Substitutions in a nanobody against a MarR family regulator

The target is a MarR family winged helix-turn-helix transcriptional regulator from Neptunomonas.

Target sequence: MNIDECIFFSLNSTARKASKFWKQSVSELGVTGVQGLVLHALLEEDQITSVQLGKRVQLDSATMTGVLDRLEQSDLIRRMADIQDRRAVQITLTAAGKEVTEKLQHRLVEANQNYTRNLNDQELKTLKDLLAKL

Starting nanobody, numbered sequentially: QVQLVESGGGLVQAGGSLRLSCVVSGSIDDVDEMGWYRQAPGKQRELVAAIDDDDRTTYVDSVKGRFTISKDNAKKTVYLQMNSLKPEDTADYFCNLLEFPPQFYSVWGQGTQVTVSS

In silico complex, binder last:
């Protein structure tokens, strides 16, 4: 079996290419890859706890807290007391955070179209379906 | 697999300086963020300083102006220069590395103890 025939090599190579594209896209907006992922998650579901957010982005508690500290220092998020449990802390986007994240959303639409430009819509759907079977 | 080894901790008098080093074994091509955290007895681990691939730095307010994070990619090493040390800086210091991709992995070192005596 040639290395080009090995599915493990193909998947890992493709994943690295996609990740470089993502990292470059978020870096142009002045955020790291993990910061971009957190901001995107908050745009989809704002005002969730740090624990819930950590589970969604698959980060341990200490790392998640550190990433949130960096985002808060950049004024992209803020921590708020939970209305139903004042001891719980919820995470929300600031106005600046929403602006950066909306720019990221537009950049990601463009990036997705360019990255998949050699696939038509049916091929892309088929690819996603096949990847889900693995 | 990436491993982190910290060094440079010890006992120092208040007002003194220490330089912590964190050597990364393995590839650093996919590093998203690196940083130093600390944990005092009975407290949660907290961010001290972080640096990303574009050399953007972040510091917690309590160390700003006193501590400097830097990296040397050729040596695969992250440094924390700690000046004007205070007794409240006493803690275990941990190096952290965040890999990106294909998913984020948080990697921790074993830690190095810093004790600042008055």

All structures and outcomes here were predicted by computation, not measured, and real binding may differ.

The first mutant changed F to W at position 100 and F to L at position 104, both in CDR3. It was superior by the score and became the baseline, the best design so far. W100 kept its packing against the target's S19, W22 and K23, hydrogen-bonded to the S19 backbone, and reached G33, V34 and L37, which the binder's F104 had covered. L104 instead lay against the target's loop residues L59 and D60, bonding backbone to backbone with D60. The pair apparently covered the surface better together.

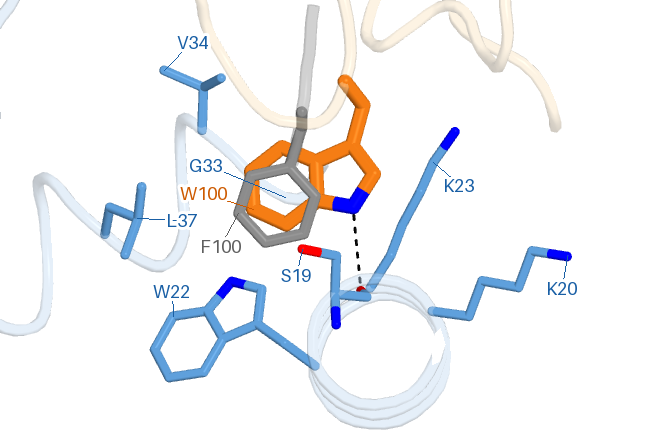
F to W at position 100, with the old side chain gray, the new one orange, and target residues including S19, W22 and L37 blue. Only one of the repeated predictions is pictured each time, with dashes for its possible hydrogen bonds; the text counts only contacts that most of the models share.

Changing R to I at position 56 in CDR2 and S to Q at position 106 in CDR3 gave a far inferior score, with no reliable placement on the target. R56 had rested against the target's G30, and S106 had hydrogen-bonded to its T63. The longer glutamine may not have fitted there.

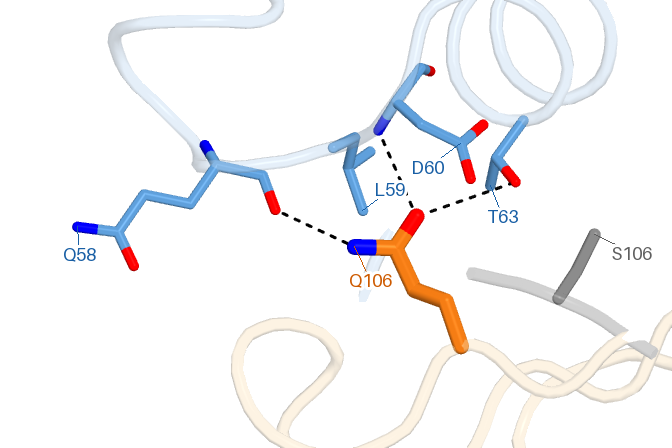
S to Q at position 106, near target D60 and T63.

The next mutant, D to Y at position 32 in CDR1 with L to K at position 104, was far inferior by the score. Its binding mode was uncertain. D32 had hydrogen-bonded to the target's T32 and the backbone of G33 and V34, at the start of a helix, where a small acidic group typically fits well. Lysine also brought charge beside the target's nonpolar L59.

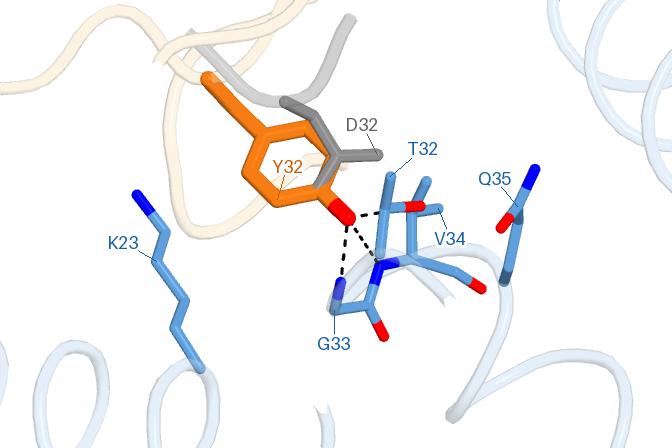
D to Y at position 32, near target T32, G33 and V34.

With D to Q at position 32 and D to Y at position 53 in CDR2, the score was far inferior. Q32 kept the backbone bonds but lost the bond to the target's T32, while Y53 replaced a salt bridge to the target's K23 with packing. Removing two acidic groups near that lysine may have been costly.

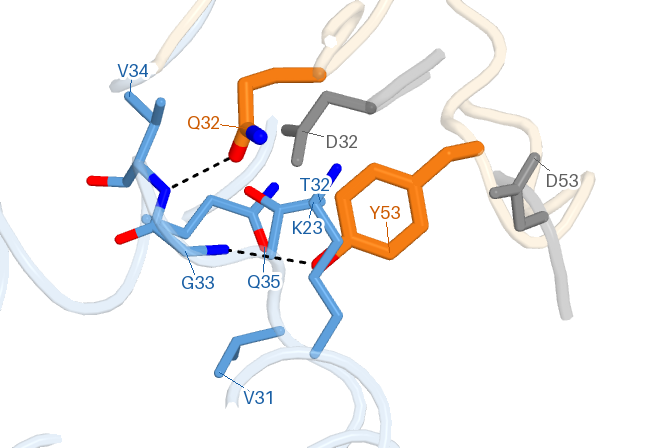
D to Q at position 32 and D to Y at position 53, near target K23 and T32.

D to L at position 32, paired with I to V at position 51 in CDR2, proved far inferior by the score and left the complex poorly defined. I51 had only grazed the target's R70, so the likelier cause was leucine, whose side chain cannot make aspartate's hydrogen bonds.

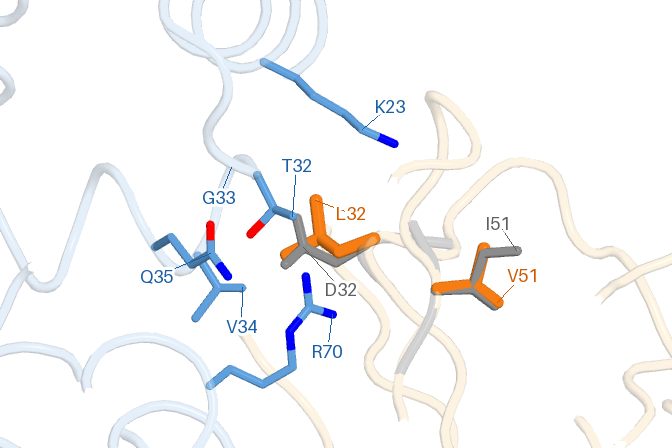
D to L at position 32 and I to V at position 51, overlaid on the baseline pose near target G33, V34 and R70.

A mutant with D to Q at position 29 in CDR1 and R to G at position 56 scored as far inferior. Position 29 stayed marginal to the target's R16. G56 lost the contact with the target's G30, and the binder's D54 and T58 lost hydrogen bonds to S27 and R70, suggesting that arginine had helped position CDR2.

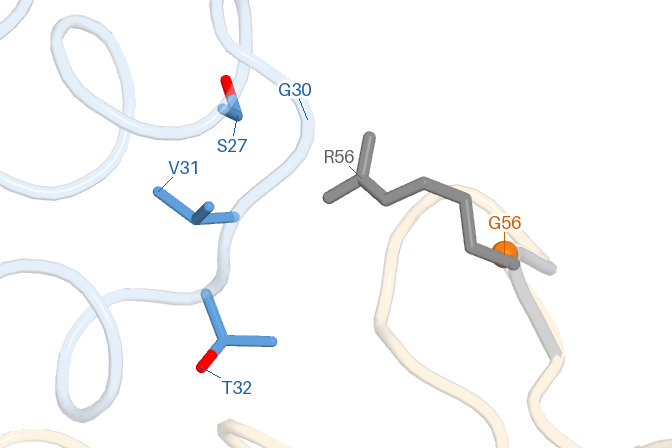
R to G at position 56, near target S27 and G30.

Substituting E to D at position 33 in CDR1 and Y to R at position 105 in CDR3 was inferior by the score. D33 kept the salt bridge to the target's R70, although the binder's T58 lost its bond there. R105 gave up tyrosine's packing on the target's D60, and neighboring L104 lost its backbone bond to that residue.

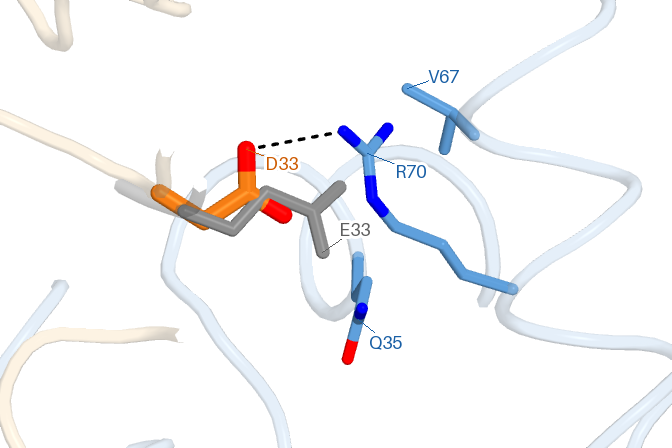
E to D at position 33, near target R70.

The score was far inferior for E to R at position 33 with D to G at position 52 in CDR2. No dependable complex emerged. Arginine replaced the salt-bridge partner of the target's R70 with a like charge, probably causing repulsion, and glycine removed a side chain that had packed against the target's T32.

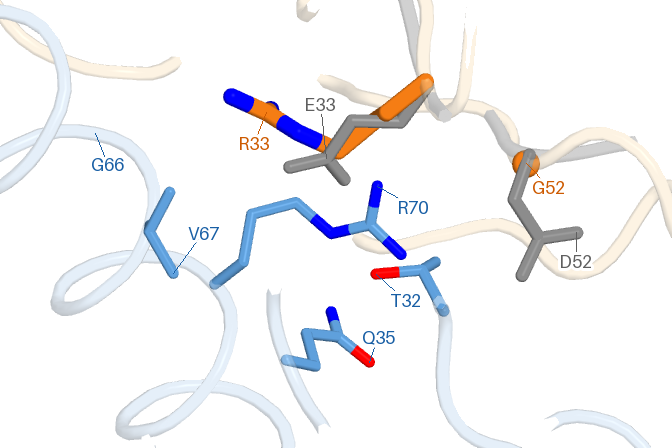
E to R at position 33 and D to G at position 52, overlaid on the baseline pose near target T32 and R70.

D to W at position 52 and Y to T at position 59, both in CDR2, made a mutant far inferior by the score. Position 59 still only brushed the target's Q73. W52 extended its packing from the target's T32 to Q35 and R70, but the binder's D54 and T58 lost hydrogen bonds, as though the ring had disturbed the loop.

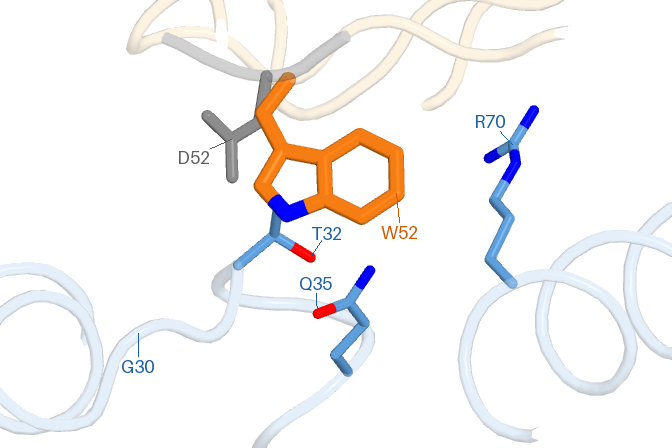
D to W at position 52, near target T32, Q35 and R70.

Combining D to N at position 30 in CDR1 with R to G at position 56 gave an inferior score. Neither new residue held a stable contact. Neutral N30 lost the salt bridge to the target's K23, though the binder's D32 formed one instead, and T58 again lost its bond to the target's R70.

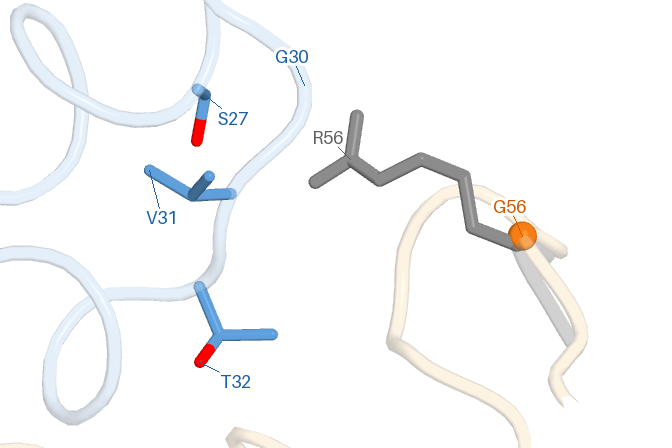
R to G at position 56, beside target G30, V31 and T32.

The mutant carrying D to E at position 32 and L to F at position 104 was inferior by the score. E32 preserved aspartate's hydrogen bonds, and F104 kept leucine's contacts while adding the target's Q58. The binder's Y37 replaced T58 in bonding to the target's R70. These contacts did not clearly explain the decline.

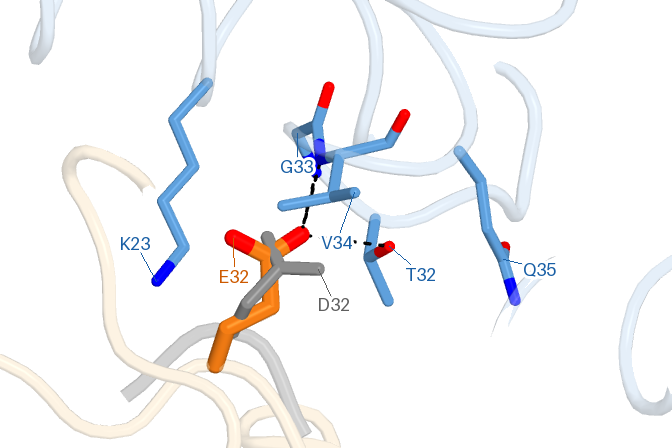
D to E at position 32, near target T32, G33 and V34.

W to Y at position 100 with Y to S at position 105 left the score about level, and the baseline stayed. Y100 packed only against the target's G33, and S105 lost contact with its D60. New framework contacts, binder R45 with target A62 and binder L47 with target G66, may have compensated.

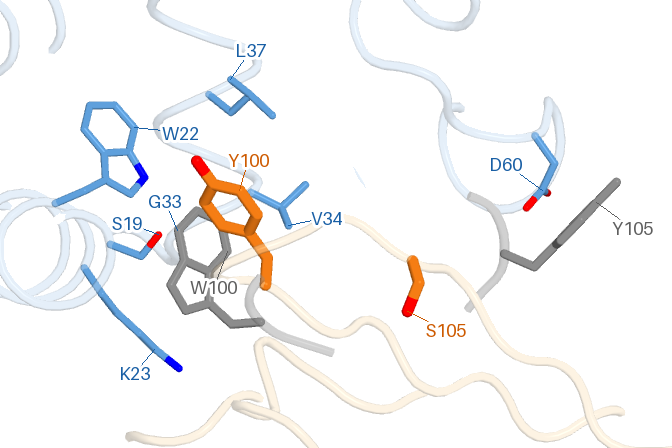
W to Y at position 100 and Y to S at position 105, near target W22, G33 and D60.

Changing W to F at position 100 and S to A at position 106 produced a superior score and a new baseline. F100 lost the bond to the target's S19 but still covered W22, G33, V34 and L37, a largely nonpolar patch suited to its ring. A106 gave up serine's bonds to the target's T63, while the binder's E33 gained one to T32. A smaller pair may have seated better, though neither substitution was tested alone.

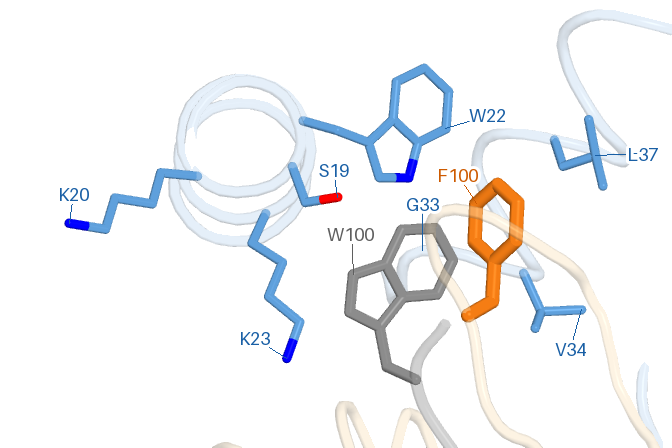
W to F at position 100, near target W22, V34 and L37.

D to L at position 54 in CDR2, together with F to L at position 100, was inferior by the score. L54 exchanged a hydrogen bond to the target's S27 for packing against G30 and V31. L100 gained the target's K23 but lost V34, perhaps fitting the patch less well than a ring.

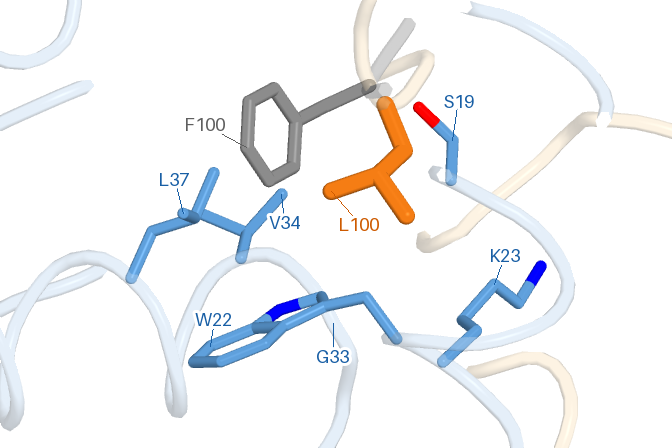
F to L at position 100, near target W22, K23 and V34.

With L to I at position 98 and P to G at position 101, both in CDR3, the mutant was superior by the score and became the baseline. I98 packed against the target's V34 and T63 just as leucine had. G101 surrendered proline's packing on the target's S19, W22 and K23, but the binder's F100 now reached S19, and its E33 bonded to Q35. Glycine's flexibility may have let the loop settle.

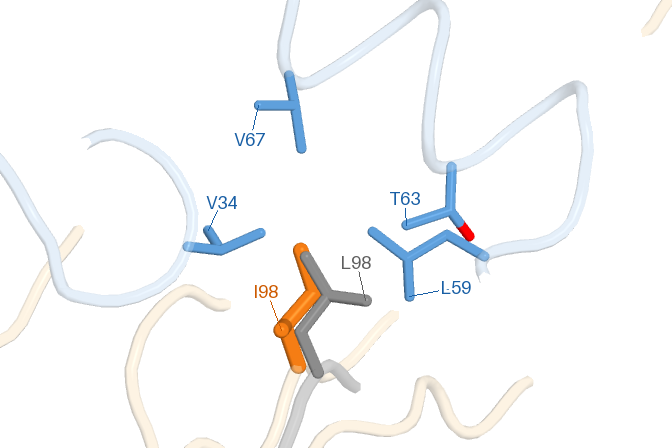
L to I at position 98, near target V34 and T63.

The score was essentially unchanged by T to Y at position 58 in CDR2 with P to L at position 102 in CDR3, so neither was kept. Y58 traded a hydrogen bond to the target's R70 for added packing on D69. L102 met the target's A15 and R16, as proline had.

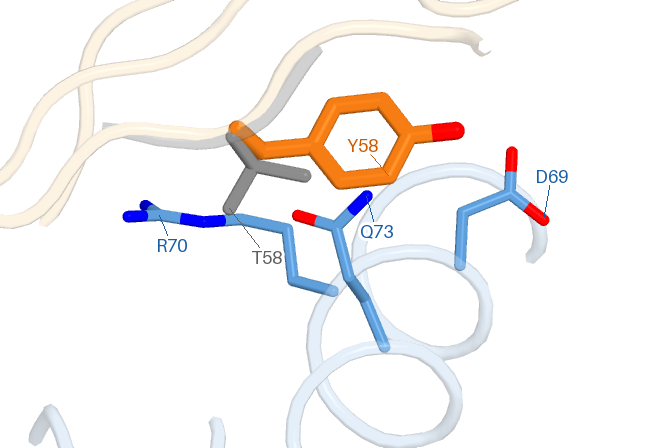
T to Y at position 58, near target D69, R70 and Q73.

R to T at position 56 with L to F at position 104 yielded an inferior score. T56 kept a backbone bond to the target's R70 but no longer reached G30, and the binder's D52 lost a salt bridge to R70. F104 touched the target's V34 and L37, where leucine had touched V34 and L59.

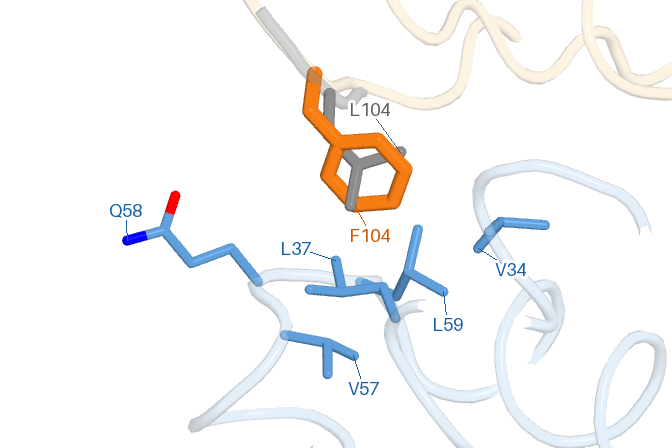
L to F at position 104, near target V34, L37 and L59.

The best design combined L to I at position 98, P to G at position 101, F to L at position 104 and S to A at position 106. It was far superior to the start by the score, with a confidently predicted interface.

Final nanobody: QVQLVESGGGLVQAGGSLRLSCVVSGSIDDVDEMGWYRQAPGKQRELVAAIDDDDRTTYVDSVKGRFTISKDNAKKTVYLQMNSLKPEDTADYFCNLIEFGPQLYAVWGQGTQVTVSS

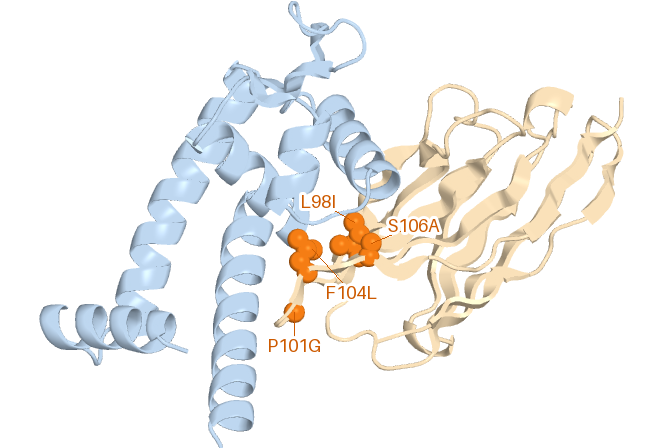
The final complex, with the target pale blue, the binder pale orange and the side chains that differ from the start as orange spheres.

Since substitutions came in pairs, individual preferences remain inferences. In CDR1 and CDR2, the predictions favored keeping the polar network: binder D32 against the backbone of target G33 and V34, binder E33 and D52 beside target R70, binder D54 at target S27, and the long R56 against target G30. In CDR3, they favored an aromatic ring at position 100 over the target's W22, V34 and L37, aliphatic I98 and L104 around its V34, flexible G101, and small A106 against its T63.

The predictions disfavored mutants that replaced D32 or R56, put positive charge at position 33 or 104, placed glycine or tryptophan at position 52, or lengthened the side chain at position 106.